User: The target is EIIAB-Man from Listeria fleischmannii.

Target sequence: MAYILAGHGQYAVAIKESCQMITGQTELFHAVSFTEDMSVENVSGTYRQICEENNVSAVIVDFIGGTPANAALIVQTEFPDVAIVSGLSLSLALQLSLGESTDSAIHGAKEMLTIVQPKNQFLVQSDEGEEEE

Starting nanobody, numbered sequentially: EVQLVESGGGLVQPGGSLRLSCAASGFDFDEYAMSWVRQAPGKGLEWVSYIAFDGDRSNYADSVKGRFTISRDNSKNTLYLQMNSLRAEDTASYYCARSVVLLLGRAVWGQGTLVTVSS

Computed backbone of the complex, before any changes:
Amino acid sequence: MAYILAGHGQYAVAIKESCQMITGQTELFHAVSFTEDMSVENVSGTYRQICEENNVSAVIVDFIGGTPANAALIVQTEFPDVAIVSGLSLSLALQLSLGESTDSAIHGAKEMLTIVQPKNQFLVQSDEGEEEE
Amino acid sequence: EVQLVESGGGLVQPGGSLRLSCAASGFDFDEYAMSWVRQAPGKGLEWVSYIAFDGDRSNYADSVKGRFTISRDNSKNTLYLQMNSLRAEDTASYYCARSVVLLLGRAVWGQGTLVTVSS
Repeated sequence: MAYILAGHGQYAVAIKESCQMITGQTELFHAVSFTEDMSVENVSGTYRQICEENNVSAVIVDFIGGTPANAALIVQTEFPDVAIVSGLSLSLALQLSLGESTDSAIHGAKEMLTIVQPKNQFLVQSDEGEEEE
Repeated sequence: EVQLVESGGGLVQPGGSLRLSCAASGFDFDEYAMSWVRQAPGKGLEWVSYIAFDGDRSNYADSVKGRFTISRDNSKNTLYLQMNSLRAEDTASYYCARSVVLLLGRAVWGQGTLVTVSS
């Protein structure tokens, strides 16, 4: 199982490198950079090659509507089981690298996009009347 | 509601084995990584092991590598910890937890099951 991380410039490369620094994992992510001299066909061709060589679960792009996302739509016509996820972030990538499913990682990444609250240290048990209830 | 119920703890002699179970309900078990965490008497929490949502990846704390095996059965919504070659320092309450990264302070835990390793 593998994921393609894609984005403008060095975005996806930097996120892959940050995940590797934190987790030590080296083989889960394939980073693809979109630069100003590339066409959508160049990007989709790169995705296709990765999908041919690996069992890719999803292409995770920086944002919807850009060339990385449009290229993912093109390659999905050839690999219909490959999901397309937008909103690539370090939090999303970390959760995937640590074994969350795509749906669970998306949910967790949304929860992590928040205003930091003081004293966020707590032990949560289902029966103990925890703070977020 | 999310529930995690651990079982299988008990008294065992050094070198013995136990198998812990964690029954999960109230969430889509097959979408989450699961963890075992333990707390020895008078000590802080220690992460023991995790397993990915589909069971294909797992990892262990150095203190238990080679002796403990984490597994899951997604058809039964159950997490397991096989503990072999038990030592006195493995004495602790063992908790299963949803997700590996602690949900960054939002971990869901069970009530725990006590393992005592004593001659």

Reply: All structures and binding effects here are model predictions, not experimental findings.

User: What happens with A to D at position 33, A to H at 52 and R to I at 57?

Reply: This variant is a much poorer predicted binder, with no reliable pose. In the starting design, our baseline, binder A33 and A52 rest against target G99, where larger side chains may not fit. Isoleucine also cannot reproduce R57's hydrogen bonds to the backbone of target L96 and S97.

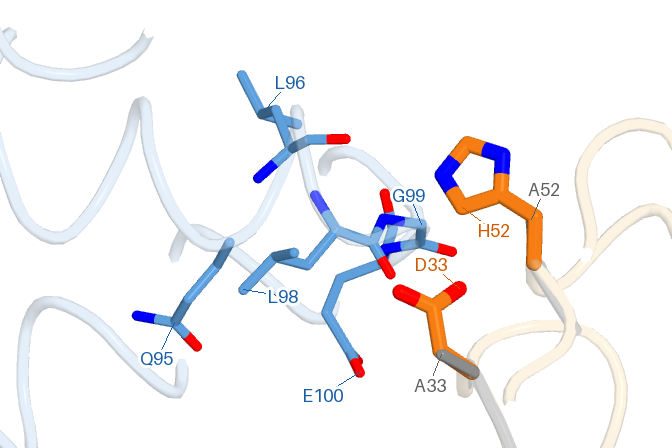
A to D at 33 and A to H at 52 on the baseline pose near target G99 and E100, with old side chains gray, new ones orange and target residues blue. Here and below, any dashes link polar atoms that lie close in one sampled model; only those that persist from model to model count as bonds in the text.

User: What about L to G at position 102 and R to F at 106?

Reply: It is a far poorer predicted binder and cannot be placed confidently. Binder R106 forms a salt bridge with target E111, which phenylalanine cannot make. L102 has no steady contact, though glycine might loosen the CDR3 loop.

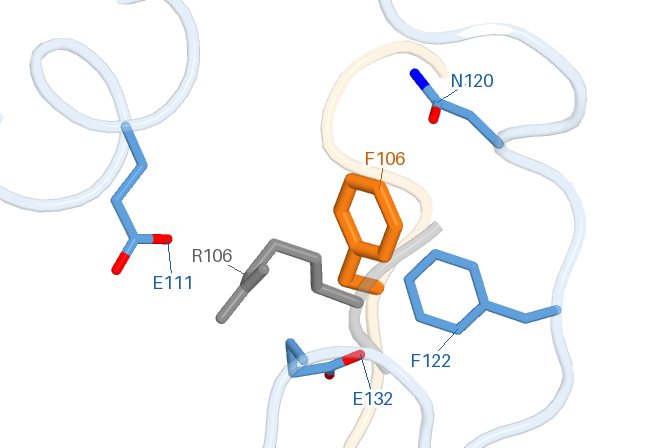
R to F at 106 on the baseline pose, near target E111 and F122.

User: And F to Q at position 53 with A to V at 107?

Reply: The result is a much poorer predicted binder with an uncertain pose. Binder F53 packs against target M1, E100 and S101, while its backbone hydrogen-bonds to that of G99. Glutamine lacks the ring that may steady this arrangement. A107 has no lasting contact to lose.

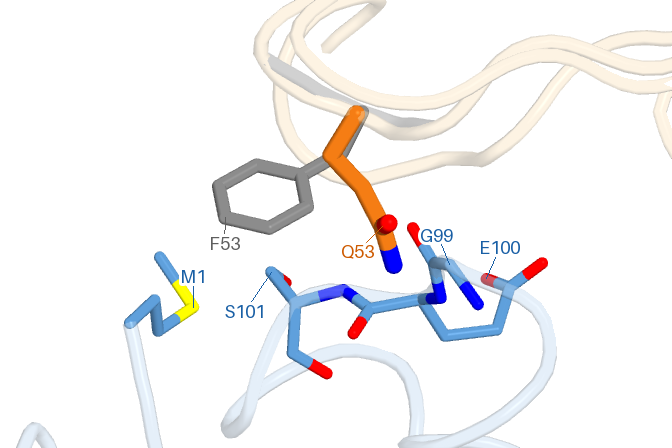
F to Q at 53 on the baseline pose, beside target M1, G99, E100 and S101.

User: How does A to L at position 33 fare with R to Q at 106?

Reply: That makes a far poorer predicted binder, without a dependable pose. Leucine may crowd the spot where binder A33 meets target G99 and E100, and neutral glutamine gives up the salt bridge to target E111. Either could be responsible.

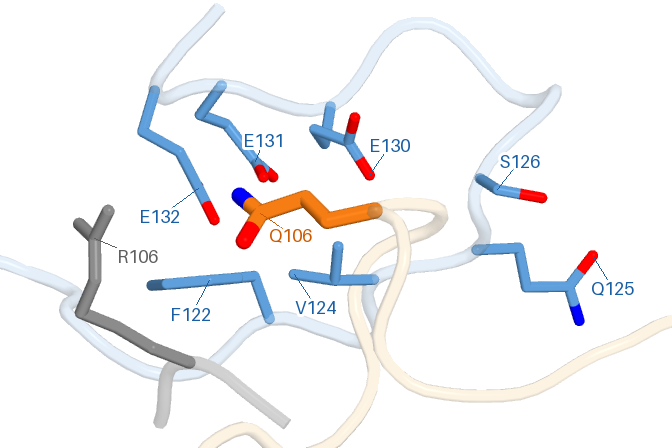
R to Q at 106 on the baseline pose, near target F122, V124 and E132.

User: Suppose we take D to W at position 54 and G to I at 105?

Reply: This is a much poorer predicted binder, and its placement is unclear. Binder D54 only grazes target M1 and G105 has no steady partner, so the contacts do not explain the drop.

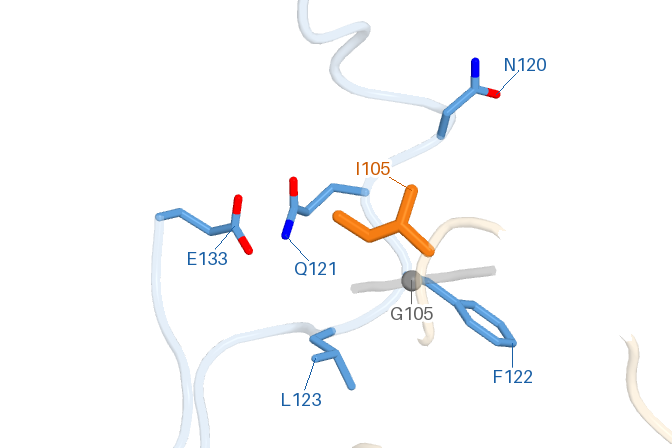
G to I at 105, near target N120, F122 and L123.

User: What about F to W at position 53, R to F at 106 and A to G at 107?

Reply: The variant is a poorer predicted binder, again with no reliable pose. Tryptophan keeps a ring but may be too large beside target E100 and S101. The salt bridge to target E111 is also removed, so the ring cannot be blamed alone.

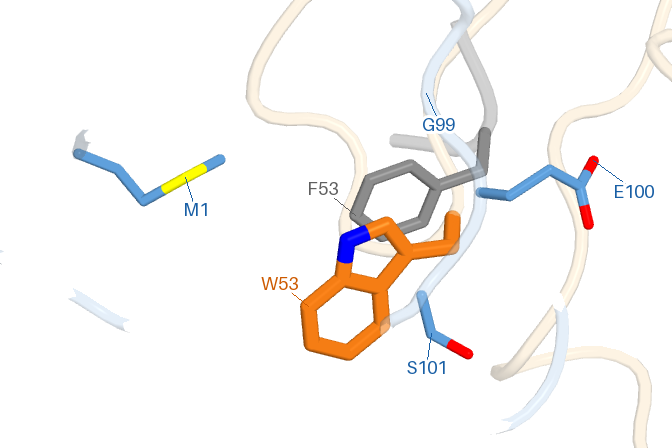
F to W at 53, beside target M1, G99, E100 and S101.

User: And E to Q at position 31 with F to L at 53?

Reply: Together they give a far poorer predicted binder with no settled pose. Binder E31 hydrogen-bonds to target S101 but sits near the like-charged D103. Glutamine should ease that repulsion, yet any benefit may be outweighed by losing the flat ring at 53.

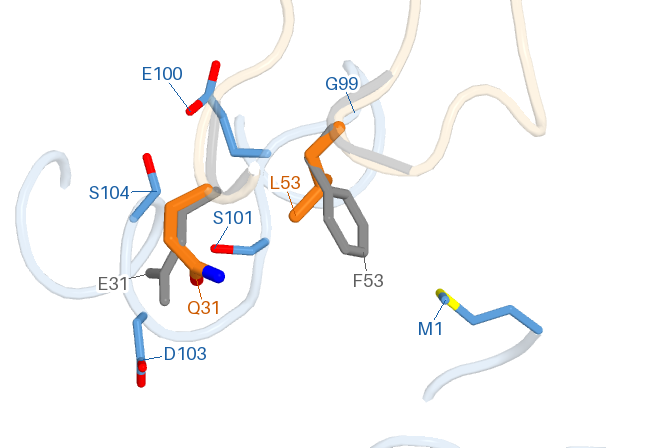
E to Q at 31 and F to L at 53 on the baseline pose, near target E100, S101 and D103.

User: What comes of Y to T at position 32, S to T at 99 and L to M at 103?

Reply: This is a better predicted binder and becomes the baseline. Binder T99 trades serine's hydrogen bond to target E100 for packing on L98, which binder M103 now reaches too. T32, like the tyrosine, only brushes target E100.

The pose shifts: binder E31 packs on target S101, R57 hydrogen-bonds to target Q25, and V100 packs on target Q95. Better nonpolar cover of L98 plausibly helps, though no replacement is isolated.

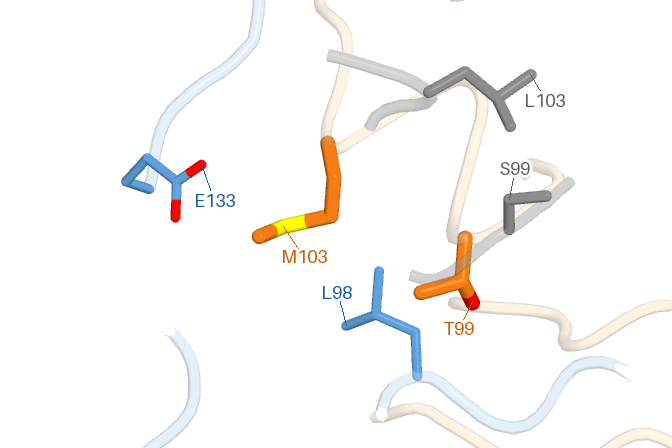
S to T at 99 and L to M at 103 near target L98, with the old binder laid onto the new pose.

User: From there, what about F to A at position 53 and G to Q at 105?

Reply: It is a much poorer predicted binder that lacks a confident pose. Alanine removes the ring lying against target E100 and S101. Binder G105 has no steady contact, although its flexibility could matter.

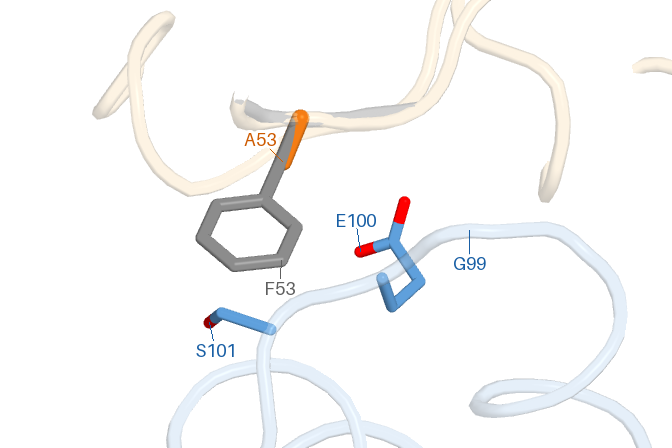
F to A at 53 on the baseline pose, beside target G99, E100 and S101.

User: How about E to L at position 31, R to Q at 57 and A to Y at 107?

Reply: These yield a far poorer predicted binder, with its position unresolved. Leucine cannot make binder E31's side-chain hydrogen bond to target S101. Glutamine may be too short to replace R57, which packs on target L28 and bonds to Q25, L96 and S97.

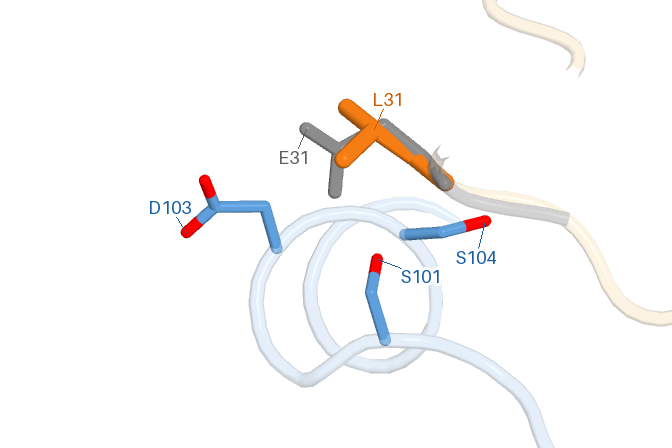
E to L at 31, near target S101, D103 and S104.

User: And E to D at position 31 with A to V at 52?

Reply: This variant is a much poorer predicted binder. Binder D31 keeps most interactions with target S101, and V52 still touches target G99. However, binder R57 loses its packing on target L28 and its bond to the L96 backbone. The branched valine may push CDR2 outward, though the shorter aspartate could contribute.

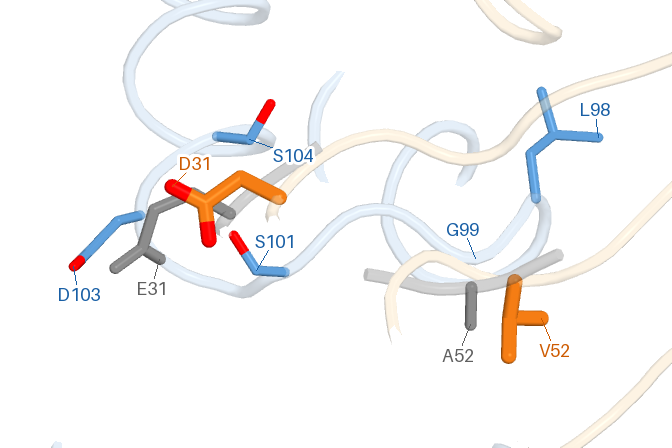
E to D at 31 and A to V at 52, near target G99, S101 and D103.

User: What about F to L at position 53 and L to V at 104?

Reply: A far poorer predicted binder results, with no trustworthy pose. Both side chains stay hydrophobic, so shape probably matters. Leucine lacks the flat face presented to target E100 and S101, and valine may fall short of target M112, which binder L104 contacts.

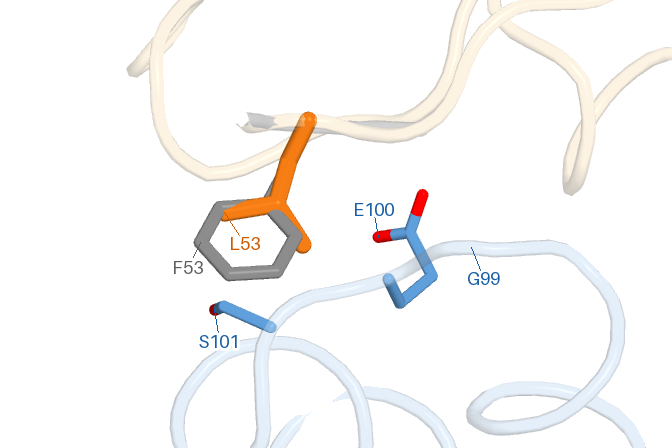
F to L at 53 on the baseline pose, beside target G99, E100 and S101.

User: What happens with D to I at position 56 and V to L at 101?

Reply: The variant is a better predicted binder and is the new baseline. Binder D56 only skims target M1, and neither I56 nor either residue at binder position 101 makes steady contact. The pose shifts, but the contacts leave the gain unexplained.

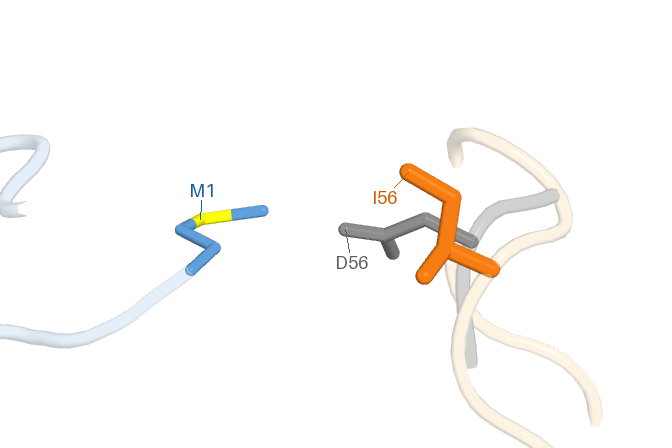
D to I at 56, near target M1.

User: And F to Y at position 53 with L to R at 104?

Reply: It is a comparable predicted binder, so the baseline stays. Binder Y53 keeps the backbone bond to target G99 and packs on E100 and S101, though not M1. R104 still lies against target M112 and adds a hydrogen bond to Q95, while binder V100 loses its packing on Q95. These changes may offset each other.

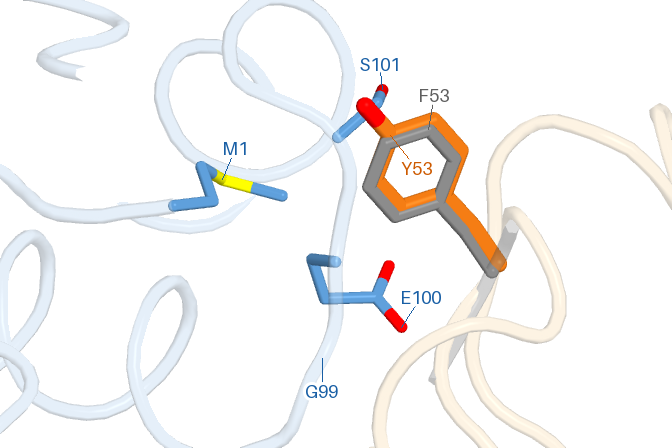
F to Y at 53, beside target M1, G99, E100 and S101.

User: What about Y to S at position 50 with F to Y at 53?

Reply: This pair makes a better predicted binder and is carried forward. Binder S50 gives up tyrosine's hydrogen bond to target Q25, while Y53 retains the ring's contacts apart from target M1. The smaller serine might let CDR2 settle, but no new contact accounts for the gain, and neither replacement appears alone.

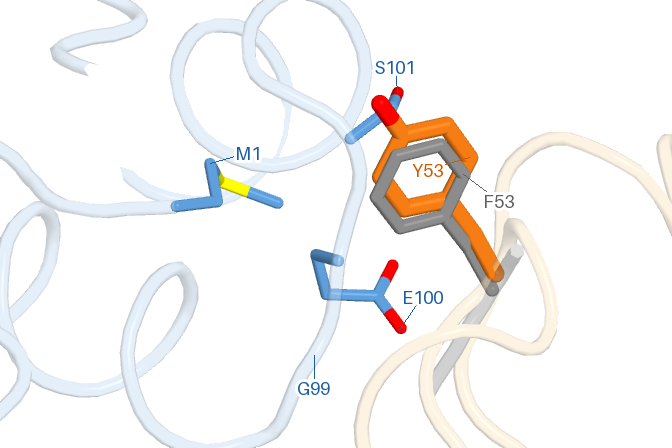
F to Y at 53, with target M1, G99, E100 and S101.

User: How about T to L at position 32, A to L at 52 and Y to L at 53?

Reply: That is a much poorer predicted binder, in a different pose. Binder T32, A52 and Y53 all pack on the target's G99 to S101 loop. Instead, L53 lands on target G24 and Q25, while L32 and L52 make only glancing contacts. The leucines apparently fit that loop badly.

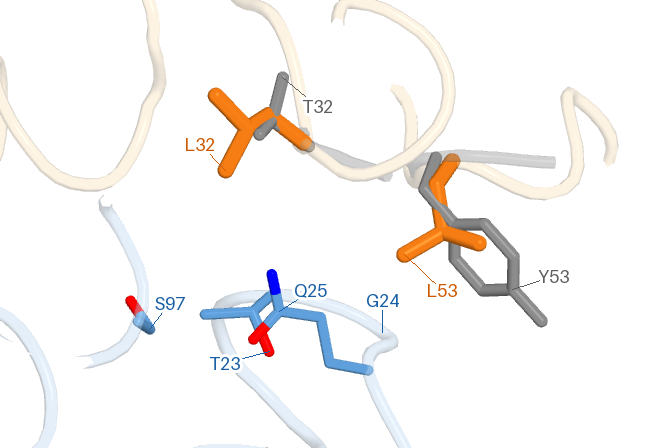
T to L at 32 and Y to L at 53 near target G24, Q25 and S97, with the old binder laid onto the new pose.

User: And A to I at position 52 with R to P at 57?

Reply: The variant is a far poorer predicted binder with no convincing pose. Isoleucine probably crowds target G99. Proline cannot supply arginine's hydrogen bonds to the backbone of target L96 and S97, and may distort CDR2.

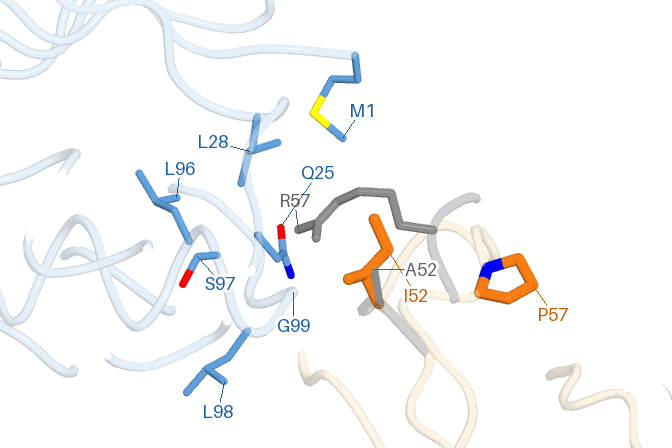
A to I at 52 and R to P at 57 on the baseline pose, near target L28, L96, S97 and G99.

User: Which design is best overall, and what does this target want?

Reply: The last baseline, a far better predicted binder than the start, has a confidently modelled interface. It carries T32, S50, Y53, I56, T99, L101 and M103.

Final sequence: EVQLVESGGGLVQPGGSLRLSCAASGFDFDETAMSWVRQAPGKGLEWVSSIAYDGIRSNYADSVKGRFTISRDNSKNTLYLQMNSLRAEDTASYYCARTVLLMLGRAVWGQGTLVTVSS

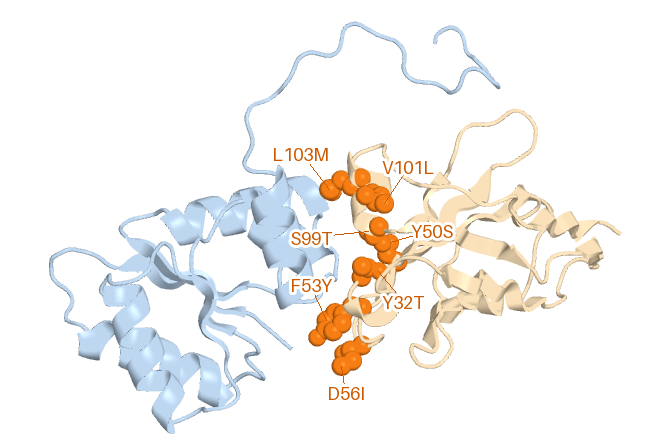
The final complex, with the target pale blue, the binder pale orange and side chains that differ from the start as orange spheres.

The predictions favor a close fit around the target's G99 to S101 loop: small alanines at binder positions 33 and 52, phenylalanine or tyrosine at 53, and glutamate at 31 bonding to target S101, with T32 against target E100. They favor arginine at 57, long enough to lie on target L28 and donate hydrogen bonds to the L96 and S97 backbone. In CDR3, binder T99, V100 and M103 offer nonpolar surface to target L98, and a long side chain at 104 reaches target M112.

Replacements always come in groups, so individual preferences are inferences. With that limit, the predictions argue against enlarging binder positions 33 or 52, putting tryptophan or a nonaromatic residue at 53, and replacing E31, R57, G105 or R106.